The target is a cupredoxin domain-containing protein from Methylosinus.

Target sequence: MGVLLASFSRAGDERVIDIGDFAFAPSEIRVETGVRIVFVNHDDTPHNVVERKGAFRSKALDTGESFSIVFDKPGEIIYFCGLHPQMTGKVIVSARSDRRG

Starting minibinder sequence: PSLELPKEMAQEHLEVGLRKIRESIANGDAEKAERDVKTAYGLLGAVKPQFGLKSWEEVERFLRENFGDEFVENMLKILREGEEFVRRANA

Predicted structure:
């Protein structure tokens, strides 16, 4: 049984962050490693998602487009829209095990 | 820090805004074209404070210096086409 590789991937776990009214909602969330974060743009204005230290960035998302990402390491992820830098958000990523007491 | 990354992202946003105008014109959708023209001007309005610019002349110079004259001429053409399309539809 090849279940060992499946146990590293919690397939099906997702959290949605909506982009609308020039804001990320929710603006702060907590997830475990392996959860898929999906950003969906609902504004007429295009927006993107840029990690503050440059770890990732999306393309500019038109209305209805989405960007998804999975974080594999615990930590604090601060992001913003590259053209509207006051639009900010945070994802707090925790280990699934008791790695962090 | 990457000074080129903020400029590239601004260009990407503007390109999406301009593509939206062309698509709404091609589809004959005057109401959407009007919203898309406003959106494109809103994106240009965001470039000013993002890069410390204070006038349209400074924004245009910035865009020419960083994205080239062809980009700016195409942008201005699309904005004019969008405005004219909306005007004709409302006549």
């Amino acid at each position: 049984m090849g279940v060992l590789l499946a146990s590293f991937s919690r397939a099906g776990d997702e959290r949605v962050i909506d982009i609308g009214d020039f804001a990320f909602a929710p603006s702060e969330i907590r997830v475990e490693t392996g959860v898929r974060i999906v950003f969906v743009n609902h504004d007429d204005t295009p927006h993107n998602v840029v990690e503050r230290k440059g770890a990732f960035r999306s393309k500019a998302l038109d209305t209805g487009e989405s960007f998804s990402i999975v974080f594999d390491k615990p930590g604090e992820i601060i992001y913003f829209c590259g053209l509207h830098p006051q639009m900010t958000g945070k994802v707090i990523v925790s280990a699934r095990s008791d790695r962090r007491g | 820090p990457s000074l080129e990354l903020p400029k590239e992202m601004a260009q990407e946003h503007l390109e999406v805004g301009l593509r939206k105008i062309r698509e709404s014109i091609a589809n004959g959708d005057a109401e959407k074209a009007e919203r898309d023209v406003k959106t494109a001007y809103g994106l240009l309005g965001a470039v000013k404070p993002q890069f410390g610019l204070k006038s349209w002349e400074e924004v245009e110079r910035f865009l020419r210096e960083n994205f080239g004259d062809e980009f700016v001429e195409n942008m201005l053409k699309i904005l004019r086409e969008g405005e004219e399309f909306v005007r004709r539809a409302n006549a």

All structures, and all verdicts on whether binding rises, falls or holds, are computed rather than measured.

## Step 1: Lys20 and Ala46

In the starting design, the first parent, Lys20 forms a salt bridge with target Asp62, and Ala46 rests against target Leu83. Does Lys20Arg+Ala46Gly impair binding?

Yes, predicted binding is greatly impaired, and the parent is kept. The variant cannot be placed reliably on the target. Arginine keeps the charge but changes its geometry, while glycine removes a methyl group and can loosen a helix, so either could be responsible.

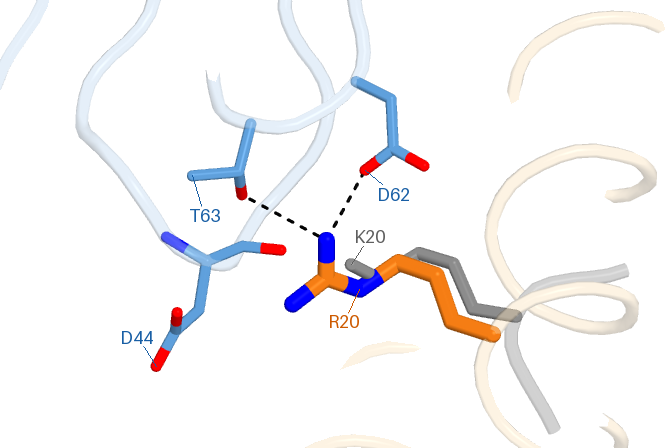
Lys20Arg near target Asp44, Asp62 and Thr63, with the old side chain gray, the new one orange and the target's residues blue. The close-ups each come from a single predicted structure, whose polar contacts are dashed; some don't hold up in repeat predictions, and the text doesn't count them.

## Step 2: Leu5

Leu5, in a binder loop, lies against target Arg57. Does the Leu5Asn variant bind more tightly or more loosely than the parent?

Far more loosely, by prediction, so it is dropped. Asn5 makes no lasting contact with the target. A short polar amide is probably a poor replacement for leucine against the hydrocarbon part of arginine's side chain.

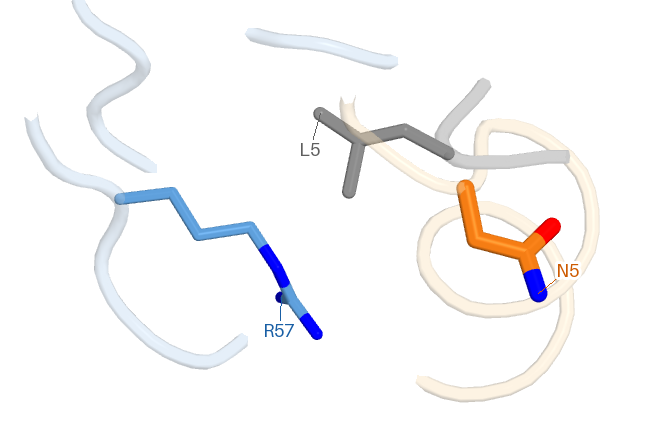
Leu5Asn beside target Arg57.

## Step 3: His13 and Arg35

Binder His13, on the first helix, nestles among target Pro46, His47, Asn48, Ala60 and Leu83, while Arg35, on the second, grazes target Asp44. Does His13Tyr+Arg35Leu qualify as an improvement?

It doesn't; computed binding falls sharply, and the parent stays. No dependable binding arrangement emerges. Tyrosine's hydroxyl may not fit the site, or the loss of a positive charge near target Asp44 may hurt.

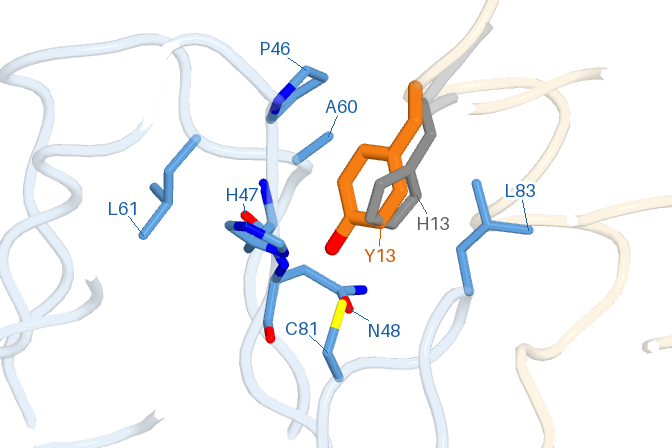
His13Tyr overlaid on the parent's pose, among target Pro46, His47, Asn48, Ala60 and Leu83.

## Step 4: Gly17

Gly17, on the binder's first helix, has no consistent contact with the target. Does Gly17Ala weaken binding?

Yes, modelled binding is weaker, so glycine remains. Ala17 just brushes target Pro46. Binder Leu43 gains contact with target Thr45, but binder Ala46 loses target Leu83, which suggests that even one added methyl group shifts how the helices sit.

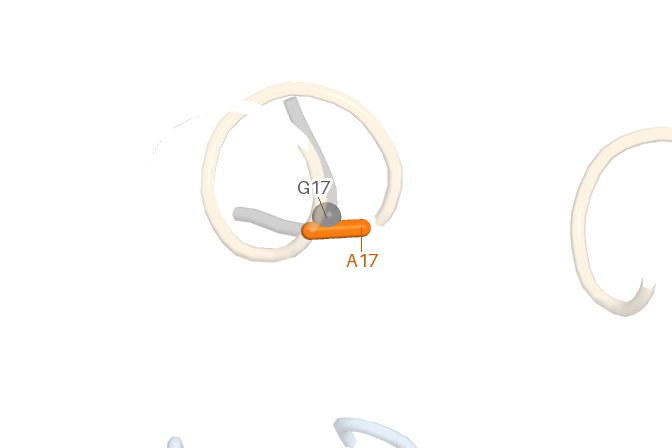
Gly17Ala, with no target residue near enough to be drawn.

## Step 5: Leu5 and Thr39

Binder Leu5 touches target Arg57, and Thr39, on the second helix, meets target Thr45. Does Leu5Asp+Thr39Met tighten or loosen binding?

It is predicted to loosen it greatly and is discarded. The variant's position on the target is uncertain. Another polar replacement for Leu5 could explain the loss, as in step 2, though the long methionine may contribute.

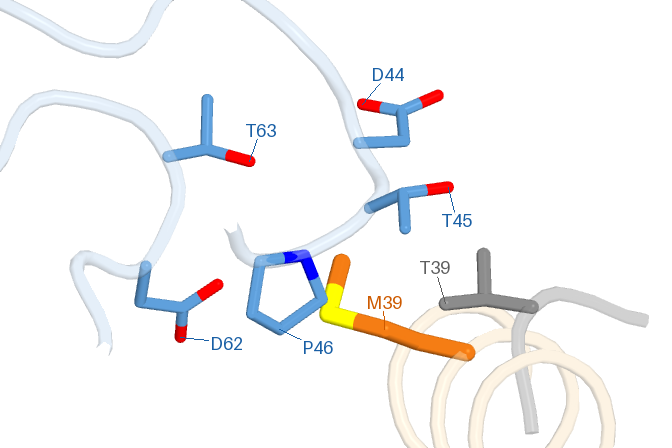
Thr39Met near target Asp44, Thr45 and Pro46.

## Step 6: Lys20 and Thr39

Binder Lys20 pairs with target Asp62, and binder Thr39 sits against target Thr45. If only gains are worth keeping, does Lys20Arg+Thr39Lys make the cut?

It doesn't; expected binding drops steeply, with no trustworthy model of the complex. Both substitutions offer positive side chains to an acidic patch, so matching charge alone appears insufficient here.

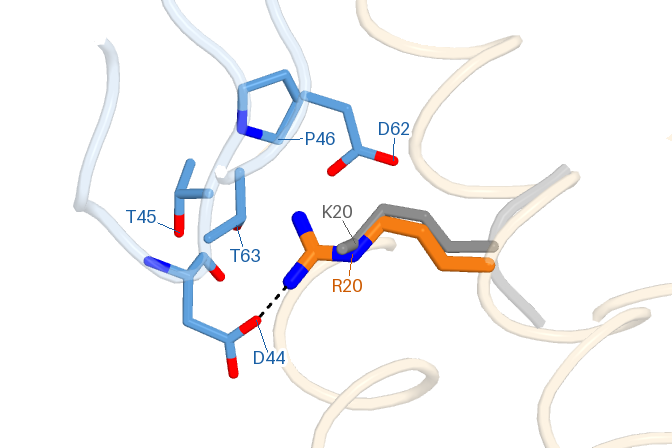
Lys20Arg with target Asp44, Thr45, Asp62 and Thr63.

## Step 7: Lys20 and Arg35

The binder's Lys20 bridges to target Asp62, and its Arg35 lightly touches target Asp44. Does Lys20Phe+Arg35Tyr harm binding?

Yes, severely in the prediction, and the parent stands. No clear docking position is found. Two positive charges near the target's aspartates give way to neutral rings, which probably leaves those acids without suitable partners.

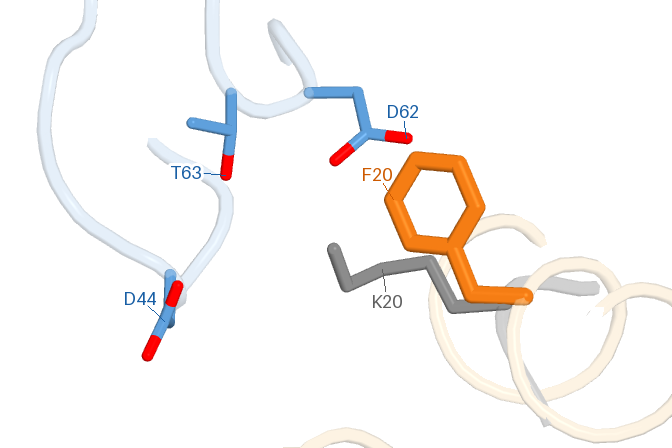
Lys20Phe superimposed on the parent's pose, near target Asp44, Asp62 and Thr63.

## Step 8: Thr39

Binder Thr39 contacts target Thr45. With Thr39Leu alone, is binding tighter or looser than the parent's?

Looser, as computed, so leucine is not adopted. Leu39 reaches both Asp44 and Thr45 of the target, but touching more does not mean fitting better. Its greater length or different branching may suit this spot poorly.

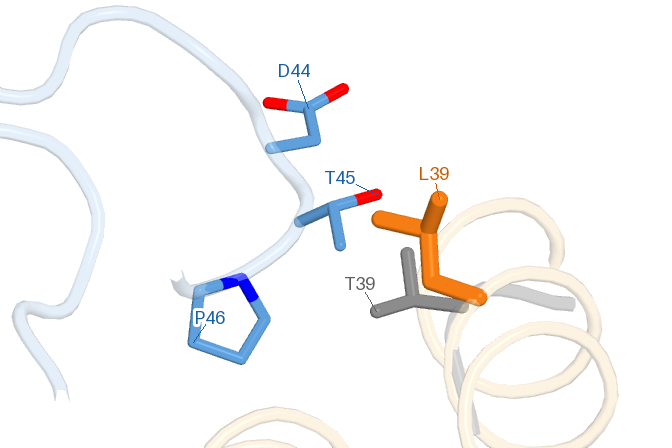
Thr39Leu beside target Asp44, Thr45 and Pro46.

## Step 9: Lys20 and Leu43

Binder Lys20 pairs with target Asp62, while Leu43, on the second helix, lies against target Pro46 and Leu83. Does Lys20Leu+Leu43Pro count as a gain?

It doesn't; predicted binding is far weaker, and neither substitution is kept. The complex cannot be modelled with confidence. Leucine cannot form the salt bridge, and proline, lacking a backbone amide hydrogen, probably disrupts the helix.

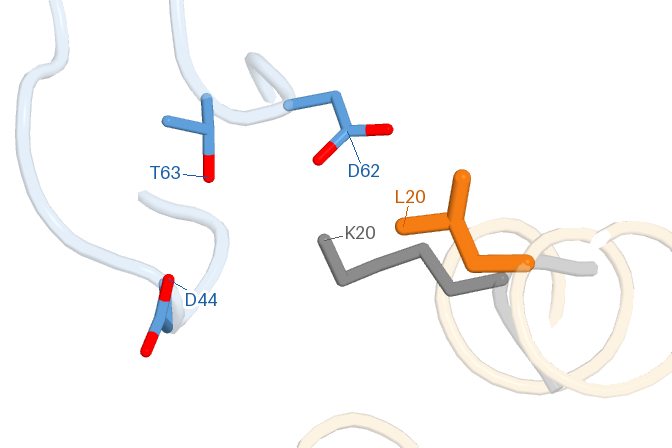
Lys20Leu laid over the parent's pose, near target Asp44, Asp62 and Thr63.

## Step 10: Met9 and Ala10

On the binder's first helix, Met9 contacts target Val50, Arg57 and Gly82, and Ala10 skims target Leu83. Does Met9Phe+Ala10Thr impair binding?

Yes, modelled binding suffers badly, and the parent is retained. There is no reliable placement to inspect. A rigid ring may not follow the surface as flexible methionine does, and threonine is both bulkier and less favorable in a helix than alanine.

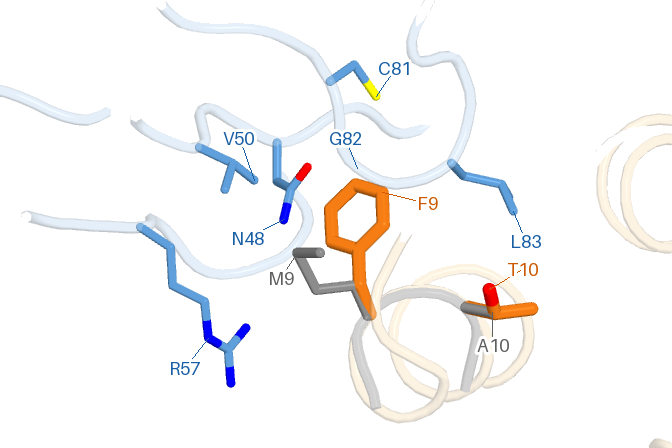
Met9Phe+Ala10Thr overlaid on the parent's pose, with target Val50, Arg57, Gly82 and Leu83.

## Step 11: Glu12 and Leu43

Binder Glu12, on the first helix, forms a salt bridge with target Arg57, and binder Leu43 touches target Pro46 and Leu83. Does Glu12Lys+Leu43Ile give a tighter or a looser complex?

A much looser one is predicted, so the pair is set aside. No convincing bound position appears. Lysine would be expected to repel target Arg57, although isoleucine's different shape may also disturb the packing.

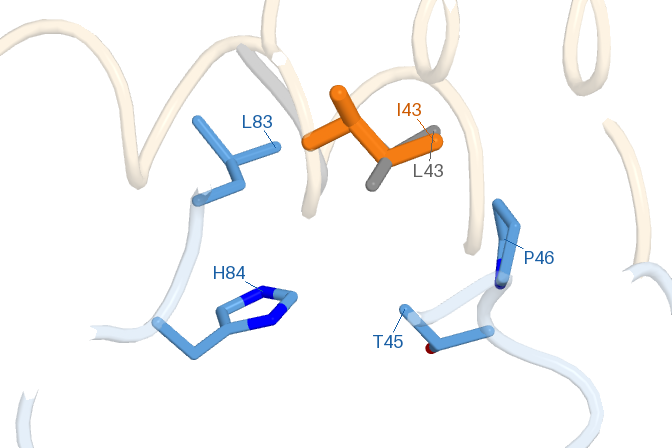
Leu43Ile superimposed on the parent's pose, near target Thr45, Pro46, Leu83 and His84.

## Step 12: Met9

Binder Met9 lies across target Val50, Arg57 and Gly82. Does Met9Gly earn a place in the design?

It doesn't; computed binding goes down. Gly9 retains only a glancing contact with target Arg57. The likely cost is the loss of methionine's nonpolar packing, perhaps along with some helix stability.

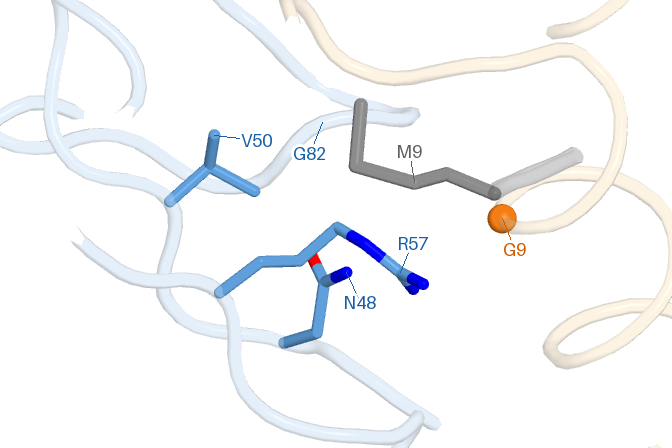
Met9Gly near target Asn48, Val50, Arg57 and Gly82.

## Step 13: Met9 and Glu12

The binder's Met9 and Glu12 both engage target Arg57, one by packing and the other by charge. Does Met9Gln+Glu12Trp damage binding?

Yes, the predicted loss is large, and the parent is unchanged. How the variant would sit is unresolved. Glutamine makes a nonpolar contact polar and tryptophan cannot form the salt bridge, so both holds on target Arg57 may be undermined.

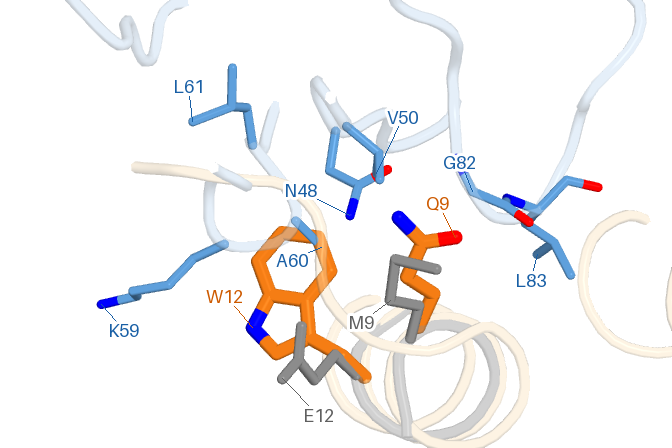
Met9Gln+Glu12Trp laid over the parent's pose, with target Asn48, Val50, Lys59, Ala60 and Gly82.

## Step 14: His13 and Val47

Binder His13 sits among target Pro46, His47, Asn48, Ala60 and Leu83, and Val47, on the binder's second helix, only just reaches that same leucine. Does the His13Tyr+Val47Met variant bind more tightly or more loosely?

Far more loosely, by prediction, and it is not carried forward. It has no well-defined position on the target. Tyrosine has now fared badly with two different partners, which casts suspicion on it, though it is not tested alone.

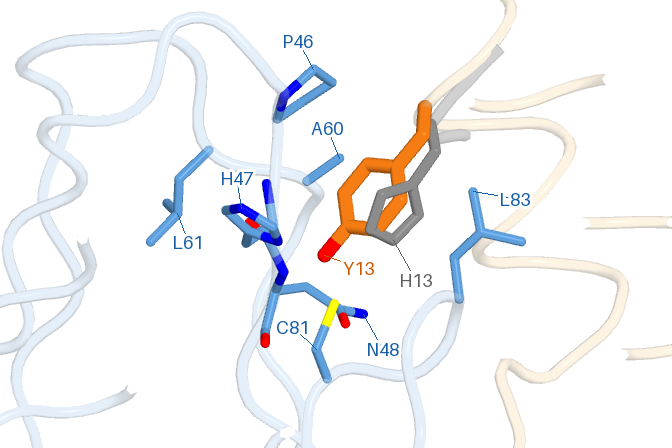
His13Tyr overlaid on the parent's pose, amid target Pro46, His47, Asn48, Ala60 and Leu83.

## Step 15: His13 and Val47

The parent still has His13 in the site lined by target Pro46, His47, Asn48, Ala60 and Leu83, and Val47 at the edge of that leucine. Does His13Phe+Val47Ile qualify as an improvement?

It qualifies; predicted binding rises greatly, and this variant becomes the parent. Phe13 touches the same residues as histidine did, and Ile47 still only grazes target Leu83, so the contacts alone do not explain the gain. A plausible reading is that this partly nonpolar site prefers a ring with neither histidine's nitrogens nor tyrosine's hydroxyl. Isoleucine may help too, and the two effects cannot be separated.

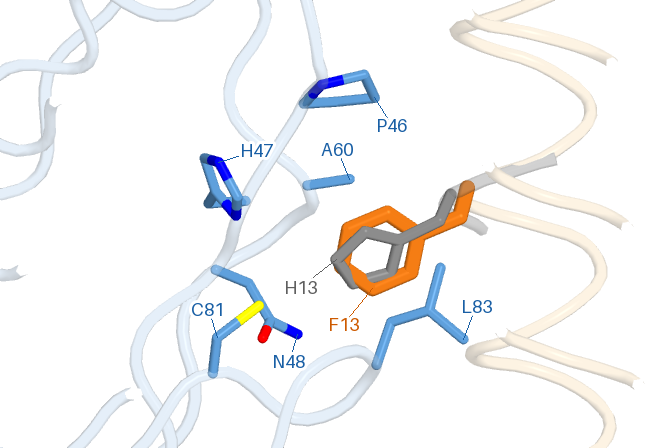
His13Phe among target Pro46, His47, Asn48, Ala60, Cys81 and Leu83.

## Step 16: Lys20

In the new parent, Lys20 lies against target Asp62 in a salt bridge, and it hydrogen-bonds to target Thr63 and the backbone of target Asp44. Does Lys20Tyr impair binding?

Yes, computed binding is much weaker, so lysine stays. The variant cannot be confidently positioned. This substitution isolates position 20, and suggests that a neutral ring cannot replace an ammonium group serving several polar partners at once.

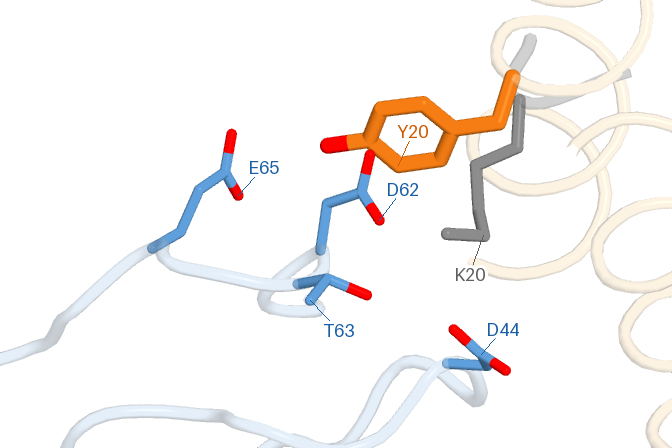
Lys20Tyr superimposed on the parent's pose, near target Asp44, Asp62, Thr63 and Glu65.

## Step 17: Thr39

Binder Thr39 still rests on target Thr45. Does Thr39Val make binding tighter or looser than the parent's?

Tighter, as modelled, and the substitution is kept. Val39 contacts target Asp44 and Thr45. Elsewhere, binder Leu3 gains contact with target Arg52 and Phe80, while binder Arg19 loses a salt bridge with target Asp62. Valine keeps threonine's compact, branched shape and swaps its hydroxyl for a methyl group. Leucine reaches the same target residues in step 8 yet fares worse than its own parent, so size and shape probably matter as well as hydrophobicity.

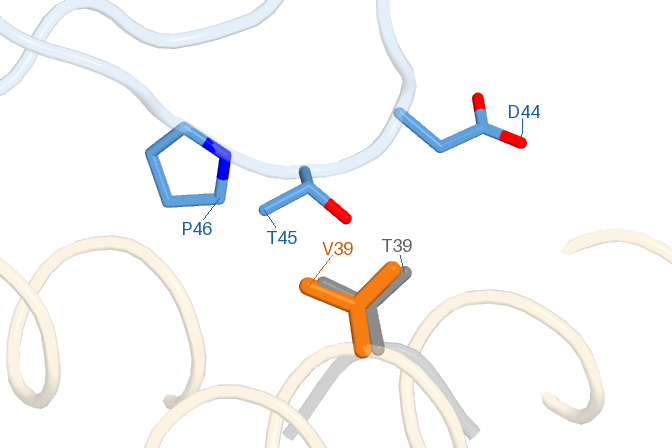
Thr39Val beside target Asp44, Thr45 and Pro46.

## What does this target want from a binder?

The best design carries His13Phe+Thr39Val+Val47Ile. It is predicted to bind far better than the starting design, and its interface is modelled with confidence.

Final sequence: PSLELPKEMAQEFLEVGLRKIRESIANGDAEKAERDVKVAYGLLGAIKPQFGLKSWEEVERFLRENFGDEFVENMLKILREGEEFVRRANA

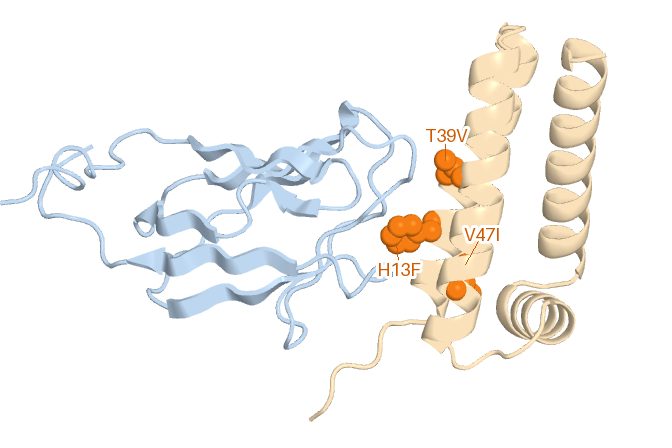
The final complex, with the target pale blue, the binder pale orange and the side chains of His13Phe+Thr39Val+Val47Ile as orange spheres.

The predictions favor closely fitted nonpolar side chains against a target surface made mostly of loops. At the center, binder Phe13 meets target Pro46, His47, Asn48, Ala60, Cys81 and Leu83, though its benefit is seen only together with Ile47. The binder's Met9, Ala46 and Ile47 surround target Leu83, its Val16 and Leu43 cover target Pro46, and its compact Val39 fits against target Asp44 and Thr45. In the binder's opening loop, Leu3 and Leu5 now reach target Phe80.

Around this center, the predictions favor specific charge pairs. The best supported is binder Lys20 with target Asp62, since every variant that replaces it fares far worse. Binder Glu12 pairs with target Arg57 and binder Arg35 with target Asp44, although neither is changed on its own.

Single substitutions argue against asparagine at binder position 5, glycine at 9, alanine at 17, tyrosine at 20 and leucine at 39. Paired ones warn, less directly, against tyrosine at 13, a reversed charge at 12 and proline at 43. Overall, the predictions favor keeping the salt bridges of Lys20 and Glu12 while making the contacts between them more hydrophobic with little change in shape.